# Antibody variants against a ribosomal subunit interface protein

The target is the ribosomal subunit interface protein from Candidatus Moranbacteria.

Target sequence: MQIRYLFNGEKVSQKTRDYLEKKIEKFNKFLEKILRIEVEIEKDKKNFFRVEIMIKIPGSIYRSEEISESIEGSLDMTLEKIQQQIRKEKGKTRIARKRGAQSIKKKIVIDPNARF

Starting antibody Fv, numbered sequentially along each chain: VH: EVQLLESGGGLVQPGGSLRLSCAASGFTFSKYGMSWVRQAPGKGLEWVSSIRARRNRIYYADSVKGRFTISRDNSKNTLYLQMNSLRAEDTAVYYCARSPDFFSDDENAFDVWGQGTTVTVSS VL: QAVLTQPASLSASPGASASLTCTLRSGLKVKYYAIYWYQQKPGSPPQYLLRYSSDDDKQQGSGVPSRFSGSKDASANAGILLISGLQSEDEADYYCMIEDNGAQVFGGGTKLTVL

All structures and binding outcomes here are computed predictions, and none has been measured.

## 1. Heavy-chain F102Q + light-chain D57W

How does this pair compare with the starting design, the first reference?

Result: Predicted affinity is lower. Heavy-chain F102 only grazes target R63, while light-chain D57 forms a salt bridge with target R36 that tryptophan cannot make. The variant has no reliable modelled placement, so the cause is uncertain.

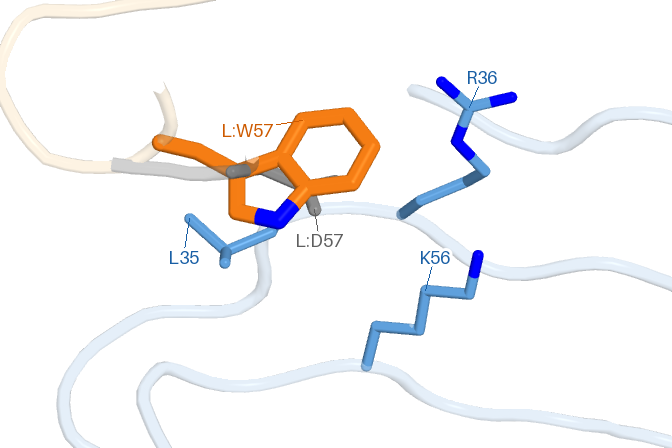
Light-chain D57W near target L35, R36 and K56, with the old side chain gray, the new one orange and target residues blue. Dashes in these pictures mark polar contacts in a single prediction; the text follows the consensus of the predictions, so the two can differ.

## 2. Heavy-chain E107P

What does a proline do in CDR-H3?

Result: Predicted affinity is much higher, and this variant becomes the reference. The glutamate has no steady partner and proline only brushes target R36, but the antibody shifts. Heavy-chain F102 now meets target Y5, while heavy-chain F103 gains a backbone hydrogen bond to target E38 and packing against E40. Proline may favor a better-fitting loop shape, outweighing losses such as the bridge from light-chain D57 to target R36.

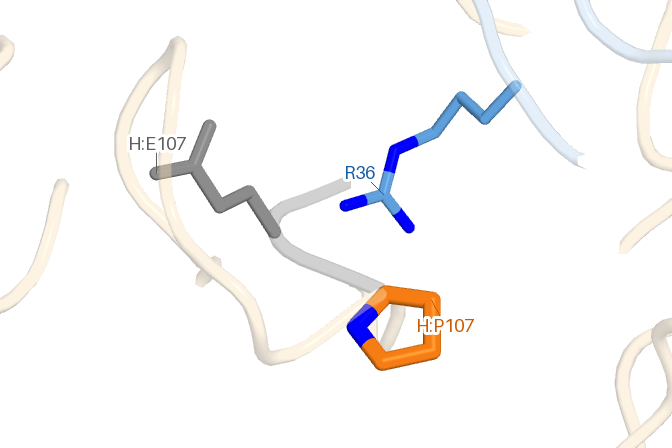
Heavy-chain E107P beside target R36, with the old binder laid onto the new pose.

## 3. Light-chain D56Y + N101D

What if CDR-L2 loses an aspartate and CDR-L3 gains one?

Result: The pair is expected to hurt greatly and is dropped. Position 56 gives up its salt bridge with target K33 for a faint contact with L35. Position 101 keeps its hydrogen bond to the target F7 backbone and adds one to that of N8. Either the lost bridge or the new charge could be responsible.

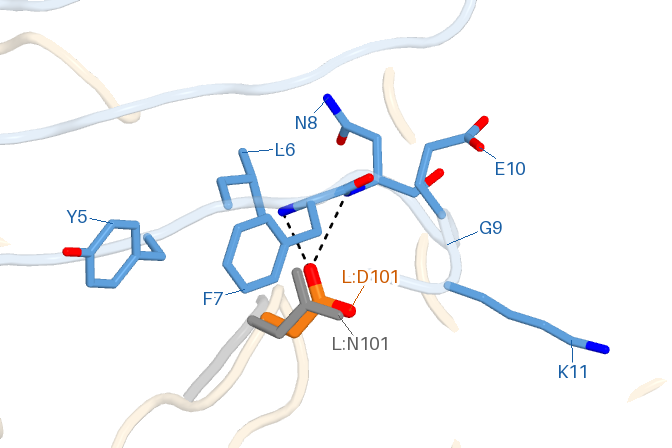
Light-chain N101D beside target Y5 through K11.

## 4. Heavy-chain D105N

Does this CDR-H3 charge matter?

Result: Predicted affinity is essentially unchanged, and the reference stays. Aspartate only skims target R36, K56 and I61, whereas asparagine hydrogen-bonds to K56. The charge appears dispensable in this pose.

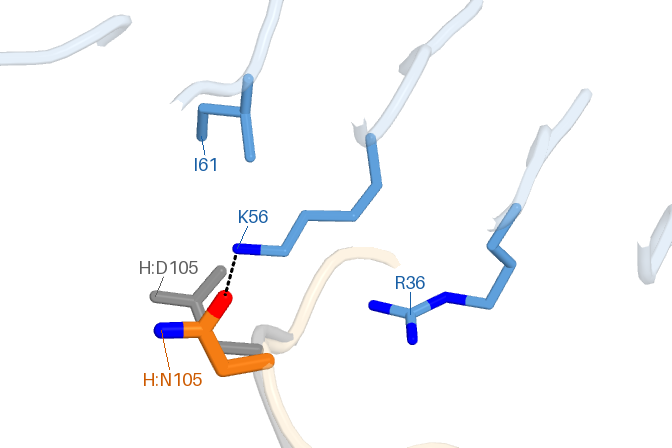
Heavy-chain D105N near target R36, K56 and I61.

## 5. Light-chain K31F + G102S

What comes of a ring in CDR-L1 and a hydroxyl in CDR-L3?

Result: The variant comes out ahead in the prediction and becomes the reference. Both old residues make only marginal contact. Phenylalanine rests against target M1, their backbones hydrogen-bonded, and serine bonds to the target Y5 backbone. Both may secure the target's N-terminal stretch, but their contributions cannot be separated.

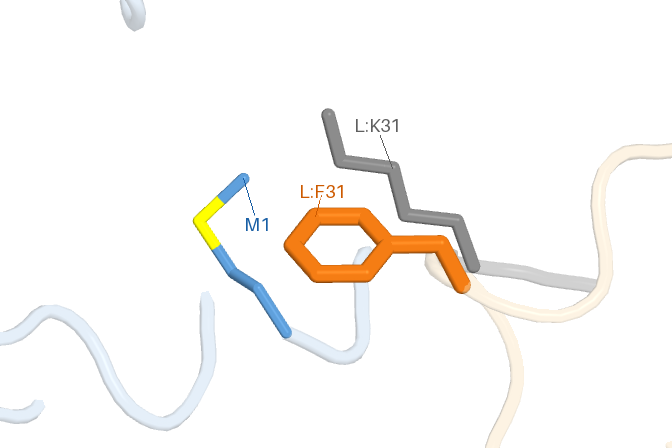
Light-chain K31F beside target M1.

## 6. Light-chain Y32N

Can asparagine stand in for this CDR-L1 tyrosine?

Result: Predicted affinity is much lower, so tyrosine stays. It lies against target M1, I3 and helix residue E21, and its backbone hydrogen-bonds with that of I3. Asparagine keeps only glancing contacts, suggesting that the large ring anchors the loop.

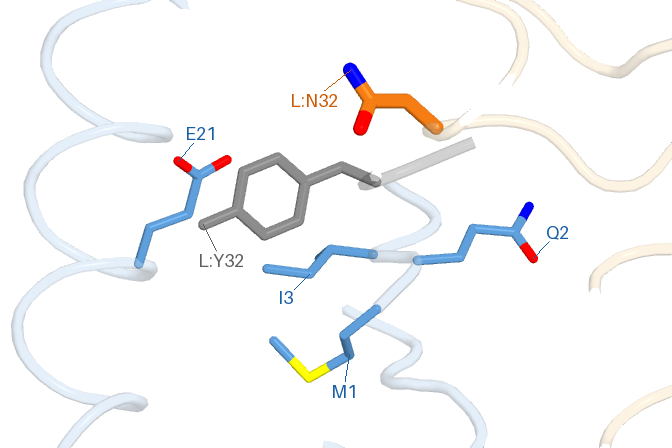
Light-chain Y32N among target M1, Q2, I3 and E21.

## 7. Heavy-chain F103W + light-chain Y32D

What happens when one aromatic residue grows and another becomes acidic?

Result: This variant falls far behind in the prediction and is set aside. In the reference, heavy-chain F103 nestles among target E38, E40, E52, M54 and R63. Tryptophan might crowd that site, while aspartate removes the light-chain ring and could repel target E21. With no dependable pose for the variant, both ideas remain conjecture.

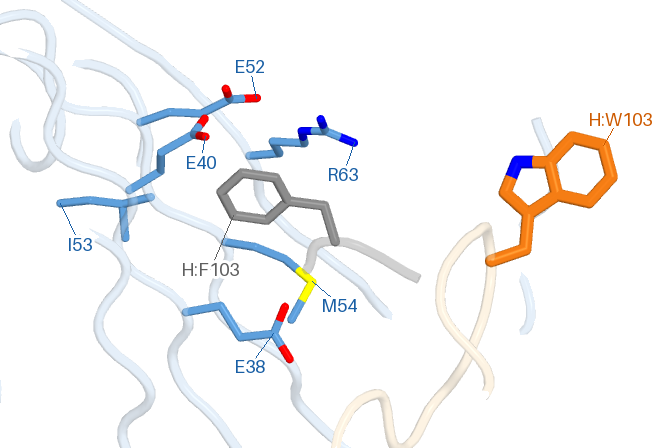
Heavy-chain F103W laid onto the earlier design's pose, near target E38, E40, E52, M54 and R63.

## 8. Light-chain Y32G

What if this position has no side chain?

Result: Glycine is expected to hurt severely and is not kept. The packing against target M1, I3 and E21 disappears, along with the backbone bond to I3. As with asparagine, losing the ring probably loosens the loop's hold.

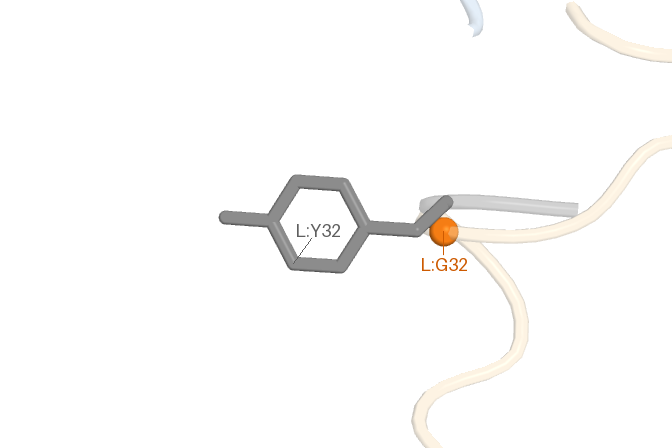
Light-chain Y32G, with the old binder laid onto the new pose and no target residue close enough to draw.

## 9. Heavy-chain R57N + light-chain A34Y

How do a shorter CDR-H2 residue and a bulkier CDR-L1 residue fare?

Result: Predicted affinity is far lower, and the reference stands. Heavy-chain position 57 trades its packing and its salt bridge to target E42 for a hydrogen bond to N8. Light-chain position 34 still contacts target Q2, but light-chain R51 loses its hydrogen bond there. Lost charge pairing and added bulk are both plausible causes.

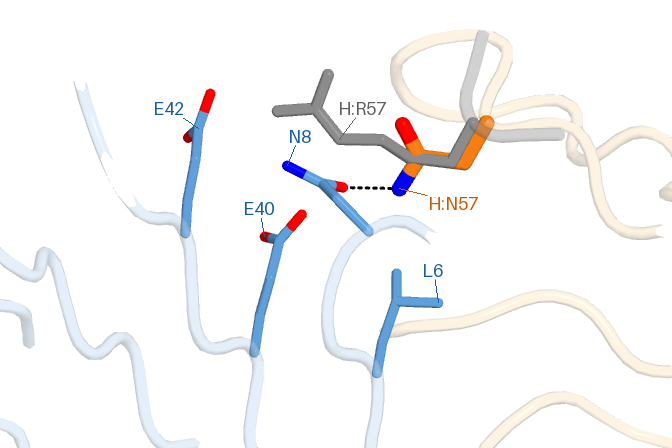
Heavy-chain R57N near target L6, N8, E40 and E42.

## 10. Light-chain F31K + D56Y

What follows from restoring lysine in CDR-L1 while placing tyrosine in CDR-L2?

Result: The variant comes out level in the prediction and is not adopted. Lysine keeps the backbone bond to target M1 and forms a salt bridge with E25. Tyrosine stays against target K33 without the salt bridge. Both may be tolerated, or their effects may cancel.

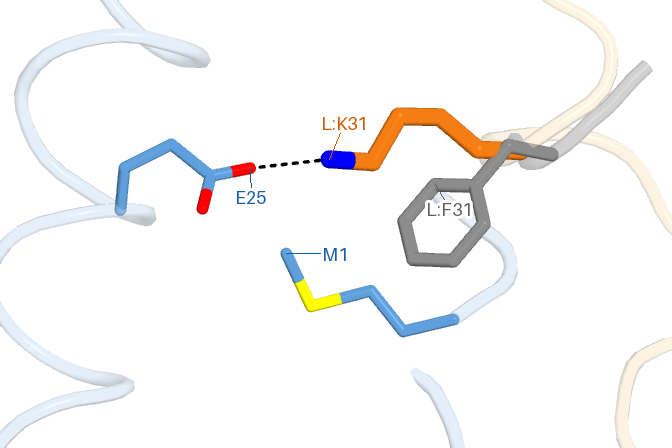
Light-chain F31K near target M1 and E25.

## 11. Heavy-chain K31S + light-chain E99R

What does removing a CDR-H1 charge and reversing a CDR-L3 charge do?

Result: Predicted affinity is much lower, and neither substitution is kept. Heavy-chain position 31 has no stable target contact in either form. Light-chain E99 pairs with target R4, whereas arginine sets two positive charges together, and the pose shifts. That repulsion is the likelier cause, though it is not tested alone.

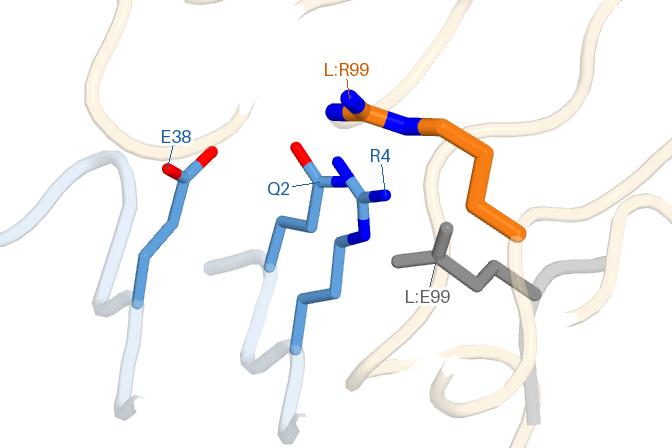
Light-chain E99R near target Q2, R4 and E38.

## 12. Heavy-chain P107R + light-chain A34S

How does arginine in CDR-H3 combine with serine in CDR-L1?

Result: The pair comes out behind in the prediction, leaving the reference in place. The antibody sits differently: arginine bridges to target E40 and E52, close to the like-charged R63, replacing proline's contact with target R36. Serine loses alanine's packing against target Q2. The new bridges apparently do not repay the rearrangement.

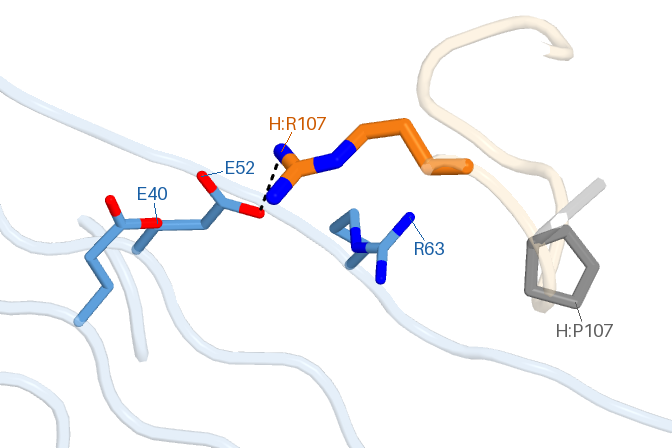
Heavy-chain P107R near target E40, E52 and R63, with the old binder laid onto the new pose.

## 13. Heavy-chain R55K + light-chain Y36H

What about a different positive residue in CDR-H2 and a smaller ring in CDR-L1?

Result: Together they are expected to help, and the variant becomes the reference. Lysine keeps arginine's bridges to target E40 and E42, while histidine loses tyrosine's faint contact with target Q2. Elsewhere, heavy-chain R57 gains a hydrogen bond to target N8 and escapes the like charge of target R50. The benefit may be indirect, since the substituted residues' own contacts do not explain it.

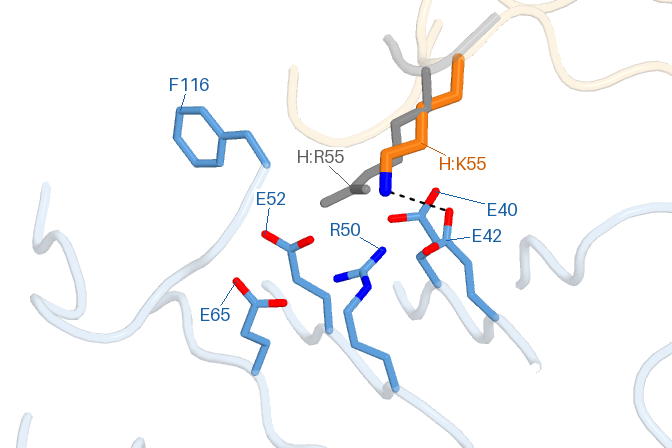
Heavy-chain R55K near target E40, E42, R50 and E52.

## 14. Light-chain Y32N

Does asparagine behave differently in the new reference?

Result: Predicted affinity is again far lower, and tyrosine is retained. This time asparagine preserves the backbone bond to target I3 and adds a hydrogen bond to the M1 backbone. The ring's packing is still missing, and hydrogen bonds seem unable to replace it.

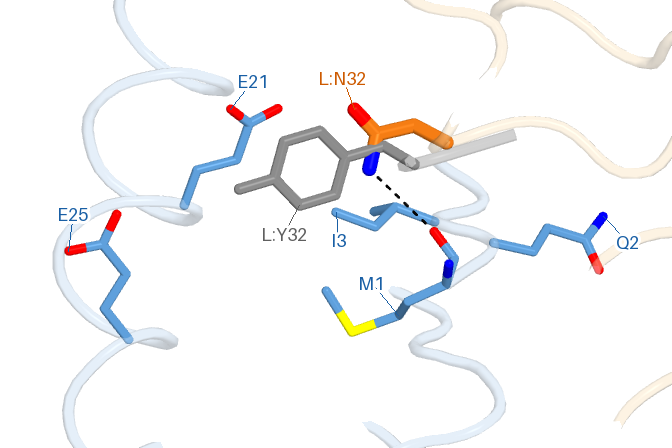
Light-chain Y32N near target M1, Q2, I3, E21 and E25.

## 15. Heavy-chain F102I

Must this CDR-H3 residue be aromatic?

Result: Predicted affinity is about the same, so the reference stays. Phenylalanine lies across target R4, Y5, L6 and E38, while isoleucine covers L6, E38 and E40. Hydrophobic bulk appears sufficient on these strands.

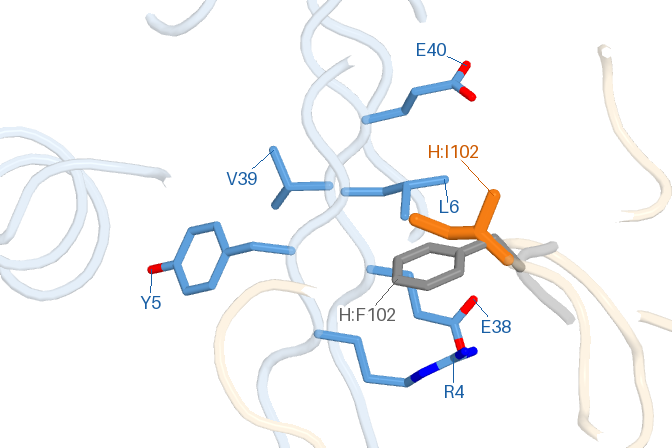
Heavy-chain F102I near target R4, Y5, L6, E38 and E40.

## The final design

Variant 13 is the best overall, with predicted affinity far higher than the start's. It carries heavy-chain R55K + E107P and light-chain K31F + Y36H + G102S.

Final sequence: VH: EVQLLESGGGLVQPGGSLRLSCAASGFTFSKYGMSWVRQAPGKGLEWVSSIRARKNRIYYADSVKGRFTISRDNSKNTLYLQMNSLRAEDTAVYYCARSPDFFSDDPNAFDVWGQGTTVTVSS VL: QAVLTQPASLSASPGASASLTCTLRSGLKVFYYAIHWYQQKPGSPPQYLLRYSSDDDKQQGSGVPSRFSGSKDASANAGILLISGLQSEDEADYYCMIEDNSAQVFGGGTKLTVL

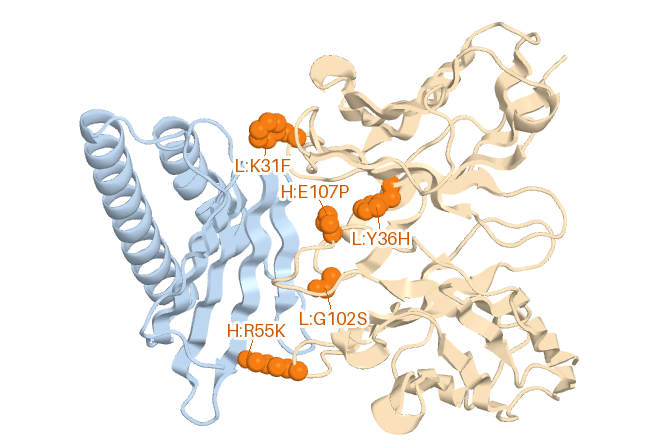
The final complex, with the target pale blue, the binder pale orange and side chains that differ from the start as orange spheres.

## What does this target want from a binder?

The predictions favor broad packing against the target's N-terminus and strands. Light-chain Y32 is the clearest anchor, and small or short polar replacements are best avoided. In heavy-chain CDR-H3, they favor proline at 107 and accept phenylalanine or isoleucine at 102. Heavy-chain F103 covers the patch around target M54, though it is never varied alone.

They also favor matched charges: positive heavy-chain residues at 54, 55 and 57 facing target E40, E42 and E52, and acidic light-chain E99 facing target R4. Light-chain F31 and S102 add hydrogen bonds to the target backbone and are expected to help as a pair. Paired substitutions caution against a positive charge beside target R4, against giving up the heavy-chain R57 salt bridge, and against gaining salt bridges at the expense of the pose.